Designing an antibody Fv against gibberellin regulated protein

The target is gibberellin regulated protein from Mesangiospermae: MLSEKAKELENPSGPIHKEGGEGSLTIGQCPAACNVRCSATSHKKPCLFYCNYCCNKCLCVPSGTYGHKEECPCYNNWKTQEGGPKCP

The starting Fv, with VH and VL each numbered sequentially: VH: QVQLVQSGAEVKKPGASVKLSCKASGFIFTNSDISWVRQAPGQGLEWMGEIMIPVGKINYAQKFQGRVTITADTSTSTAYMELSSLRSEDTAVYYCAREESESYDDSSDYSPSLTWSWGQGTLVTVSS VL: DIQMTQSPSSLSASVGDKVTITCHASQGISDILAWYQQKPGKAPKPLIYAADNLESGVPSRFSGGGSGADYTLTISSLQPEDFATYYCQQHLSLPMTFGQGTKVEIK

The predicted pose of the binder on its target:
Amino acid sequence: MLSEKAKELENPSGPIHKEGGEGSLTIGQCPAACNVRCSATSHKKPCLFYCNYCCNKCLCVPSGTYGHKEECPCYNNWKTQEGGPKCP
Amino acid sequence: QVQLVQSGAEVKKPGASVKLSCKASGFIFTNSDISWVRQAPGQGLEWMGEIMIPVGKINYAQKFQGRVTITADTSTSTAYMELSSLRSEDTAVYYCAREESESYDDSSDYSPSLTWSWGQGTLVTVSS
Amino acid sequence: DIQMTQSPSSLSASVGDKVTITCHASQGISDILAWYQQKPGKAPKPLIYAADNLESGVPSRFSGGGSGADYTLTISSLQPEDFATYYCQQHLSLPMTFGQGTKVEIK
Repeated sequence: MLSEKAKELENPSGPIHKEGGEGSLTIGQCPAACNVRCSATSHKKPCLFYCNYCCNKCLCVPSGTYGHKEECPCYNNWKTQEGGPKCP
Repeated sequence: QVQLVQSGAEVKKPGASVKLSCKASGFIFTNSDISWVRQAPGQGLEWMGEIMIPVGKINYAQKFQGRVTITADTSTSTAYMELSSLRSEDTAVYYCAREESESYDDSSDYSPSLTWSWGQGTLVTVSS
Repeated sequence: DIQMTQSPSSLSASVGDKVTITCHASQGISDILAWYQQKPGKAPKPLIYAADNLESGVPSRFSGGGSGADYTLTISSLQPEDFATYYCQQHLSLPMTFGQGTKVEIK
């Protein structure tokens, strides 16, 4: 099971993504996933902005409204110049 | 001061390849996302692809898939773009650009910010 | 792919005029839109990020607006240095795409 999941995550045209999570959504699913992710914050506009931006690149949004970023390595590891998180 | 200094102009024959460089300074290269954009003479801007260095992910525009290779050398803080099987339609100025954003924070002070810093451009001329 | 259509393609205006440029996306882009100014022989210069936020050092006569699929760039009182070509860009969805440009000329 793990070997089949690892094979499904490989990117044939660039660096190989060996981490789980990315690619679990289609682009069309990102708005709904981000509506859920951002449902608990009073700062919806910036949350939706970055969540959709990150989901369109990573095709993954962590479950719940907070935390669980280990489910989405691309989303979790994407950093700013200060080394802080880019994605909610 | 953020700088992206690109390699010099190139003249190529159809069917050749070109590899352009983009040397970065004034920011943490390994925390960067670098895009390549081209502009044919008198025309608009066309995104070719990007490298998300912190994540190790490369995304290509489908139009260039199979002809473009984007890489980065973290020891020299330099991004590269190689375009193969050149045609006269590939005559353009090629830009590298770095995407900058603020850290996401769920406090009330957080605001959206996505902006680009551009290199000076490299003219590639493909003549038959 | 998300198509970005700017209007008008070109315009002539006098110093002091109010100028409005529109950008239509073929689908909603969640305010993930930037505006650029480009002068001949130069790289694009960022003006507006996230649809309506002014880049650092950009004069306050520039403003952005709109939401969903329809966005605007406004120059409230045109200055001599504002004669250039303006581009919008969406960077929500790959491939990132630009409008075809709006050339603003002196009249």

All structures and effects on binding here are computational predictions, not measurements.

1. VH S32, in CDR-H1, hydrogen-bonds to target Q81. What is the predicted binding outcome of S32R? No meaningful shift. Arginine rests against Q81 without the hydrogen bond, while VH S101 bonds to Q81 and CDR-H3 adds contacts with target K45 and P46. These gains may offset the loss, and the starting design stays.

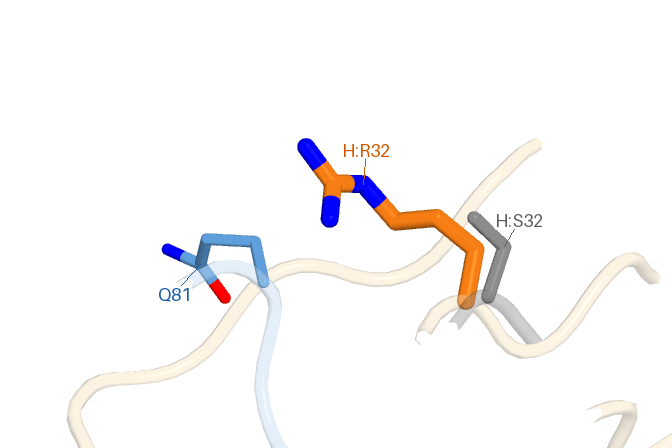
VH S32R beside target Q81, with the old side chain gray, the new one orange and target residues blue. Here and below, any dashes link polar atoms that lie close in one sampled model; some don't hold up in repeat predictions, and the text doesn't count them.

2. VH V55, in CDR-H2, lies against target C74 and W78. What happens to predicted binding in the V55I variant? It likely stays put. The slightly larger isoleucine also reaches target N77, but VH S101 loses its hydrogen bond to target K86. The patch seems to accept either hydrophobic side chain, and valine remains.

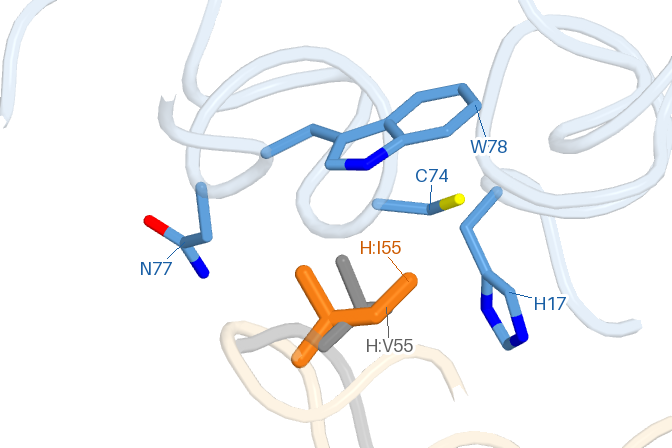
VH V55I with target H17, C74, N77 and W78.

3. VH S101, in CDR-H3, hydrogen-bonds to target K86. What is the expected binding outcome of S101D? Probably unchanged binding. Aspartate forms a salt bridge with K86 and touches target T80. An exposed charge pair may be worth little more than the hydrogen bond it replaces, since both partners must shed water. Serine stays.

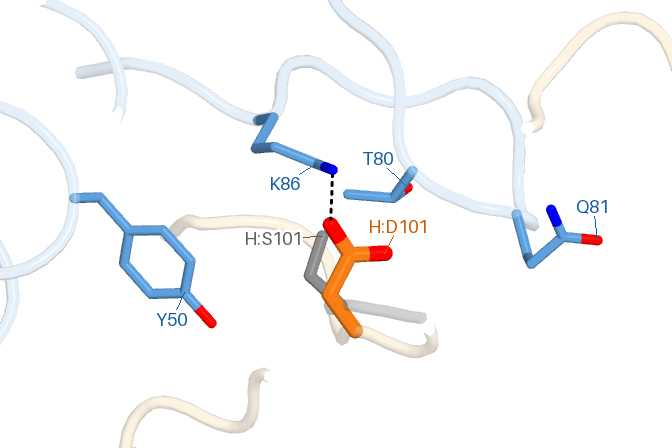
VH S101D with target Y50, T80, Q81 and K86.

4. Is VH S101Y, which puts an aromatic ring in place of that same serine bonded to target K86, predicted to strengthen or weaken binding? Predicted to weaken it. Tyrosine presses against target Y50, Y53 and K86 but makes no hydrogen bond to the lysine, and VH S103 loses touch with target G84. The ring probably crowds a spot suited to small polar residues, so it is dropped.

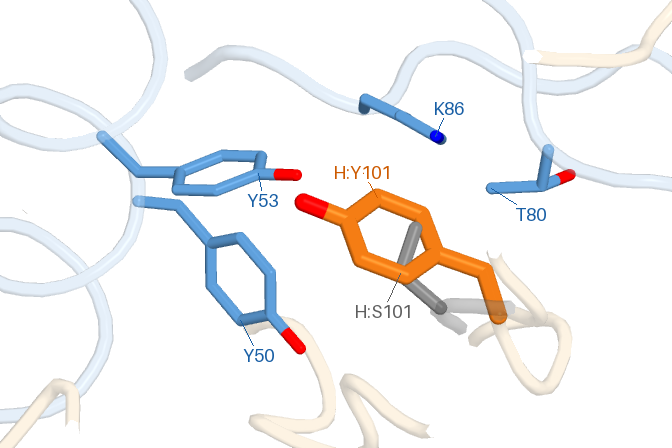
VH S101Y with target Y50, Y53, T80 and K86.

5. What is the predicted outcome of VH S32H, another replacement for the serine that hydrogen-bonds to target Q81? A reduction in binding. Histidine touches Q81 without bonding to it, but so did arginine, so the difference probably lies nearby. VH N31 loses its bond to the target T80 backbone, and VH D33 and S101 lose theirs to target K86. A rigid ring may disturb its neighbors more than a flexible chain does. Serine remains.

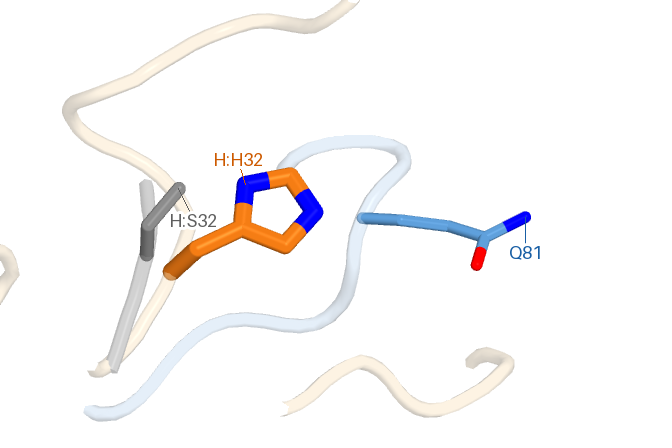
VH S32H beside target Q81.

6. VH Y110, in CDR-H3, only grazes target P46. What happens to predicted binding in the Y110A variant? It likely goes up, and this candidate becomes the best design so far. Alanine also just brushes P46, and the bond from VH S101 to target K86 disappears, so the contacts do not explain the gain. Removing a bulky, underused ring may help the long loop settle.

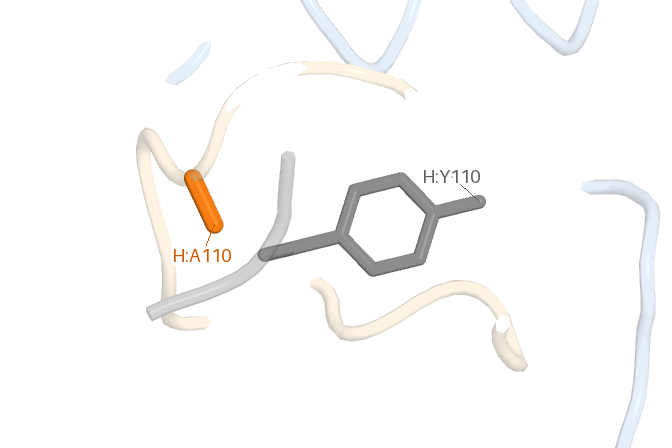
VH Y110A, with the old binder laid onto the new pose and no target residue near enough to be drawn.

7. The next CDR-H3 residue, VH S111, has no lasting contact with the target. What is the expected binding outcome of S111E? Probably unchanged binding. Glutamate finds no steady partner either, although VH S101 regains its bond to target K86. A charge with nothing to pair with seems to add little, and the mutation is not kept.

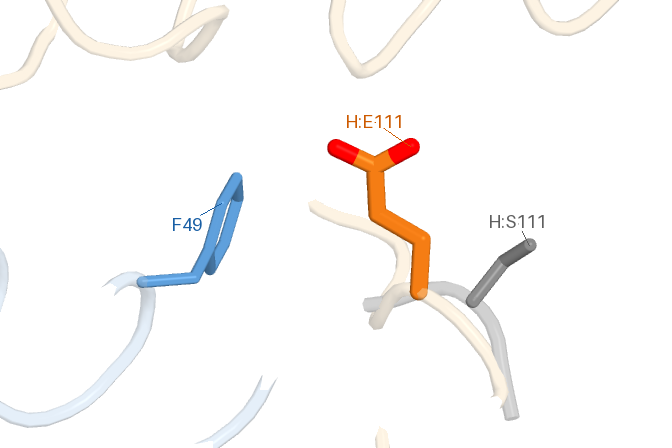
VH S111E near target F49.

8. VH S103, in CDR-H3, hydrogen-bonds to target T80 and sits against G84. Is the S103K variant predicted to strengthen or weaken binding? Predicted to weaken it. Lysine hardly reaches T80, and neighboring VH Y104 loses its backbone hydrogen bond to target P85. The long, positive side chain probably cannot nestle into this target loop as serine does, so serine stays.

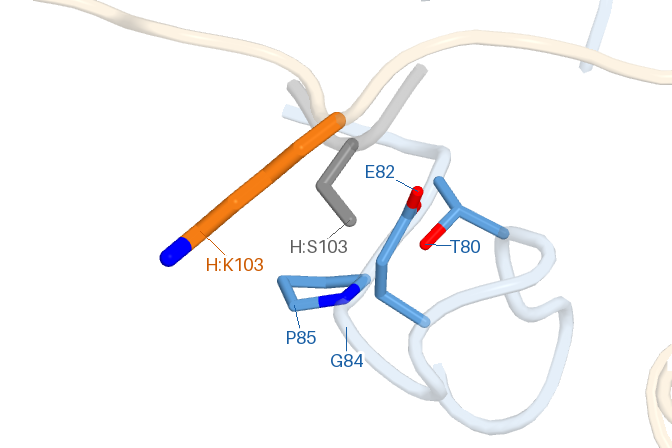
VH S103K with target T80, E82, G84 and P85.

9. VH M52, in CDR-H2, lies against target K57 and W78, while VL H91, in CDR-L3, skims target Y53. What is the predicted binding outcome of VH M52I with VL H91L? An improvement, and both carry forward. Each new residue keeps much the same contacts. Nearby, VH D33 leaves target W78 and K86 for a salt bridge with target K57, VH V55 reaches N77, and VH S101 bonds to K86. The branched hydrophobic side chains may seat the loops better, but neither mutation can be credited alone.

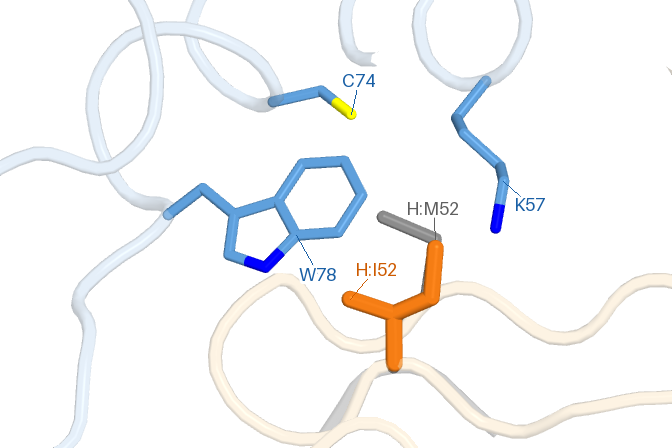
VH M52I with target K57, C74 and W78.

10. VL S30, in CDR-L1, makes only glancing contact with target F49. What happens to predicted binding in the S30F variant? It likely goes up, giving a new best design so far. Phenylalanine lies against target P31 and N52, and VL D31 gains a salt bridge with target K45. The ring probably helps by covering helical surface that serine could not reach.

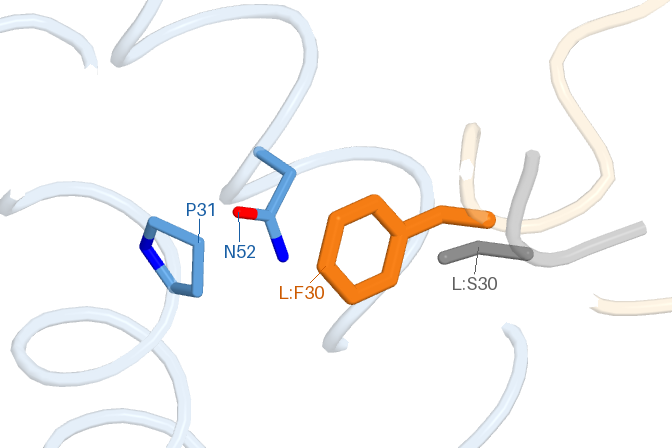
VL S30F with target P31 and N52.

11. VH S103 now hydrogen-bonds to target T80 and E82 and touches G84 and P85. What is the expected binding outcome of S103D? Probably unchanged binding. Aspartate keeps the T80 bond and adds one to the G84 backbone, but brings its negative charge close to E82. Unlike lysine, this short side chain seems to fit, with repulsion perhaps canceling any gain. Serine is retained.

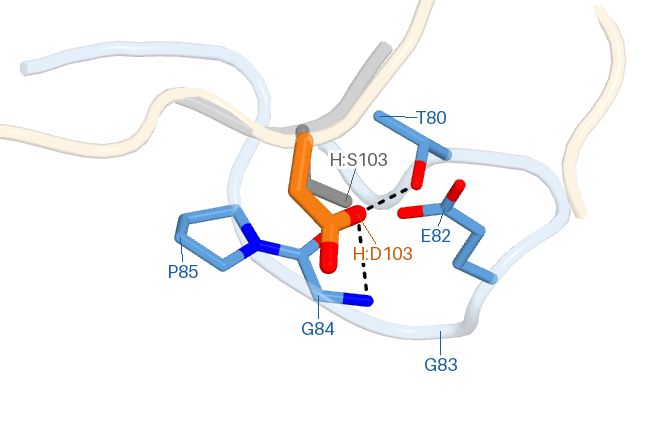
VH S103D with target T80, E82, G83, G84 and P85.

12. In CDR-H3, VH E99 hydrogen-bonds to target Y53 and forms a salt bridge with K86. VH Y104 nestles against target C47, Y50 and P88, with a backbone bond to P85. Is E99F with Y104T predicted to strengthen or weaken binding? Predicted to weaken it greatly, and both are discarded. Phenylalanine touches Y53 and K86 but cannot make the polar bonds. Threonine keeps the backbone bond and the Y50 contact, yet loses C47 and P88. Either the missing charge or the missing ring could be responsible, or both.

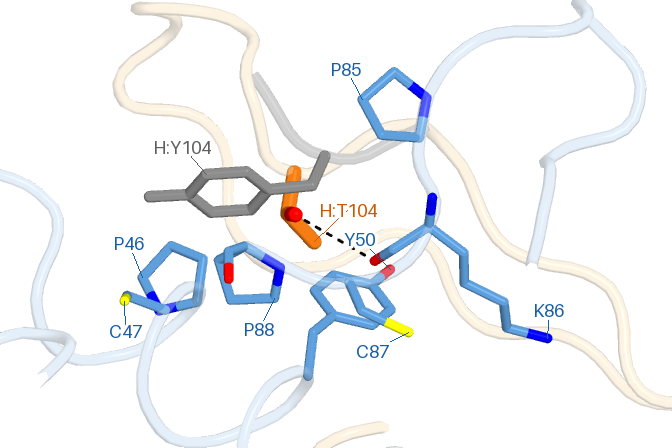
VH Y104T with target P46, C47, Y50, P85, K86, C87 and P88.

13. VH S32 by now only brushes target Q81, and VH L114, in CDR-H3, leans on target F49 and Y53. What is the predicted binding outcome of S32G with L114V? A reduction, so neither is kept. Both positions retain their partners, though VH D33 loses a hydrogen bond to Y53. Valine may cover the aromatic rings less fully, or glycine may loosen CDR-H1, but this candidate cannot separate the two.

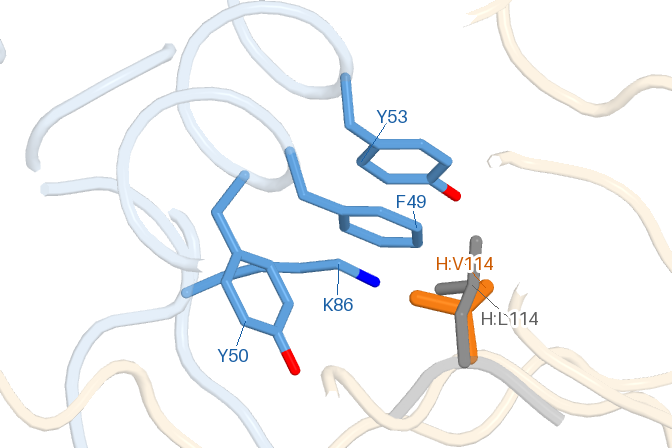
VH L114V with target F49, Y50, Y53 and K86.

14. VH P112, in CDR-H3, rests on target P46, F49 and Y50, and VL F30 on target P31 and N52. What happens to predicted binding with VH P112S and VL F30V together? It likely stays put. Serine keeps only F49, while valine holds N52 and trades P31 for target L48. The smaller hydrophobic residue may do much of phenylalanine's job, but the contacts do not show why losing proline is tolerated. Neither mutation carries forward.

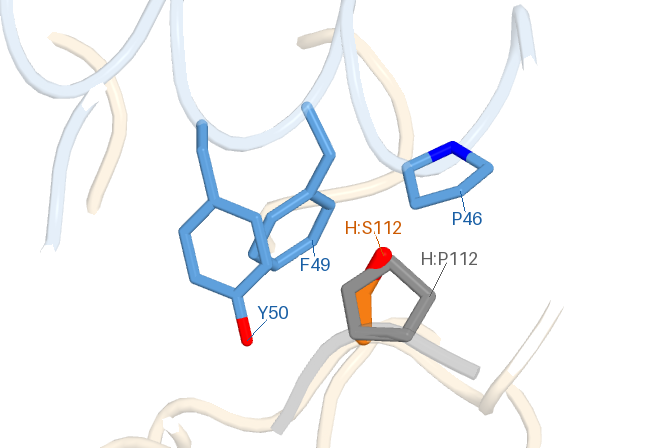
VH P112S with target P46, F49 and Y50.

15. VL A50, in CDR-L2, sits against target F49. What is the expected binding outcome of A50S? Probably unchanged binding. Serine makes the same contact, and its hydroxyl gains no bond to the target. Either small residue seems to fit beside the ring, and alanine stays.

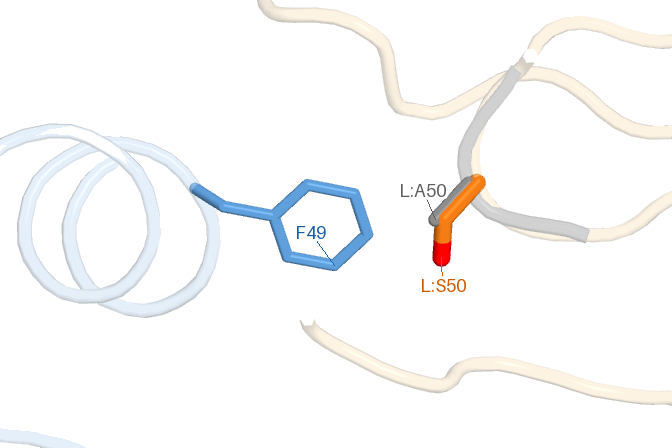
VL A50S beside target F49.

16. VH S101 still hydrogen-bonds to target K86. Is the S101I variant predicted to strengthen or weaken binding? Predicted to weaken it, and it is set aside. Like tyrosine, isoleucine contacts target Y50, Y53 and K86 without the hydrogen bond. VH E99 also shifts its salt bridge from K86 to target K57, and VH S103 loses its bond to target E82. Bulk here probably disrupts the surrounding polar network.

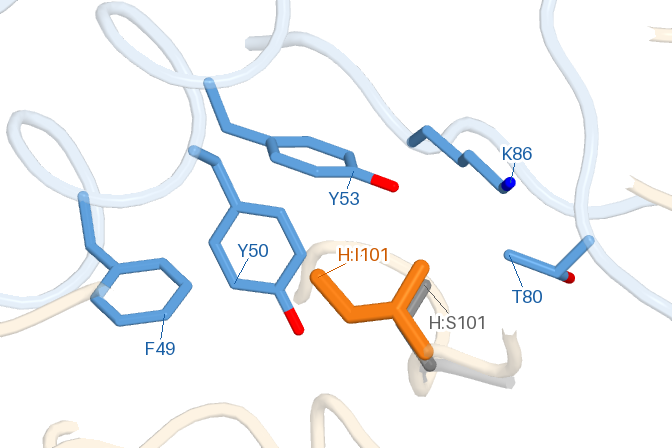
VH S101I with target F49, Y50, Y53, T80 and K86.

17. VH V55 touches target C74, N77 and W78, while VH A110 has only slight contact with target P46. What is the predicted binding outcome of V55L with A110P? An improvement, and both join the best design so far. Leucine keeps valine's partners, proline settles against target H43 and P46, and VH D106 gains hydrogen bonds to target T41 and H43. Proline may brace CDR-H3 in a useful shape, though leucine could also contribute, as neither is tested alone.

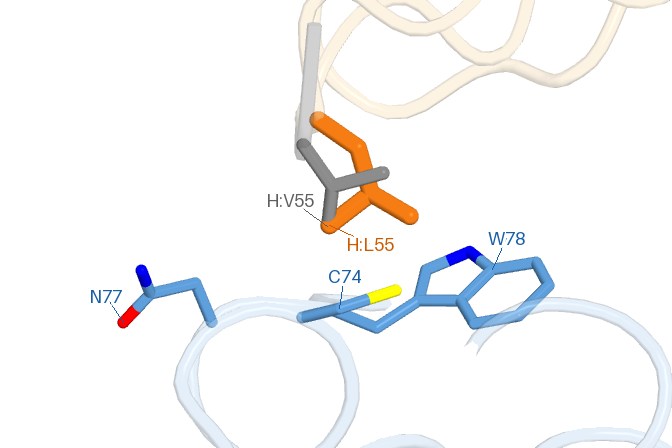
VH V55L with target C74, N77 and W78.

18. VH Y104 now lies against target P46, C47, Y50 and P88 and keeps its backbone bond to P85. VL I32, in CDR-L1, rests on target F49 and Y53. What happens to predicted binding with VH Y104K and VL I32Y together? It likely drops sharply, and neither is kept. The pose shifts, lysine finds no stable contact, and bonds from VH E99 to target K86 and from VH S103 to T80 and E82 vanish. The new VL tyrosine keeps isoleucine's partners and bonds to the F49 backbone. Losing the VH Y104 ring is a plausible cause, as in candidate 12, but the added VL bulk could also move the pose.

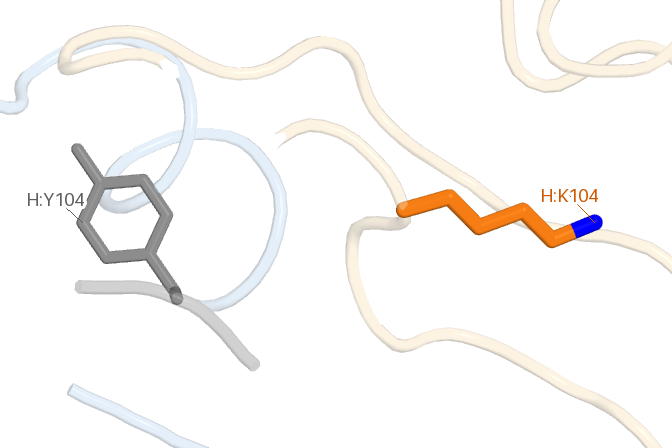
VH Y104K, with the old binder laid onto the new pose and no target residue near enough to be drawn.

The best design overall is candidate 17, which carries VH M52I, V55L and Y110P with VL S30F and H91L. It is predicted to bind far better than the starting design, with a confidently modelled interface.

Its sequence is: VH: QVQLVQSGAEVKKPGASVKLSCKASGFIFTNSDISWVRQAPGQGLEWMGEIIIPLGKINYAQKFQGRVTITADTSTSTAYMELSSLRSEDTAVYYCAREESESYDDSSDPSPSLTWSWGQGTLVTVSS VL: DIQMTQSPSSLSASVGDKVTITCHASQGIFDILAWYQQKPGKAPKPLIYAADNLESGVPSRFSGGGSGADYTLTISSLQPEDFATYYCQQLLSLPMTFGQGTKVEIK

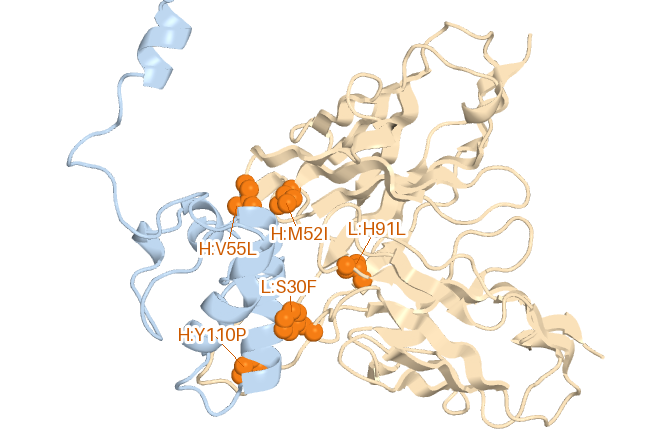
The whole final complex, with the target pale blue, the binder pale orange and side chains that differ from the start as orange spheres.

What does this target want from a binder? The predictions favor hydrophobic cover on its helices. VH P112 and L114 and VL I32 and A50 gather around target F49, with L114 and I32 also meeting Y53. Aliphatic residues at VH 52 and 55 cover target W78, and a hydrophobic residue at VL 30 reaches the surface around target N52. An aromatic ring at VH 104, among target P46, C47, Y50 and P88, looks worth preserving, although it is only ever changed alongside another mutation. At VH 110, alanine is favored over tyrosine, and proline features in the best design.

Elsewhere, the predictions favor polar partners. Acidic side chains meet the target's lysines: VH D33 and E50 pair with K57, VH E99 with K86, and VL D31 with K45. VH I28, N31 and E100 hold target Q81, while VH 101 and 103 do best with a short polar residue, serine or aspartate, against the loop from T80 to K86.

The changes to avoid, by these predictions, are bulky side chains at VH 101, lysine at VH 103, histidine at VH 32, and the paired mutations that remove VH Y104 or shrink VH S32 and L114 together. Extra contacts appear to help little when they cost the polar bonds around them.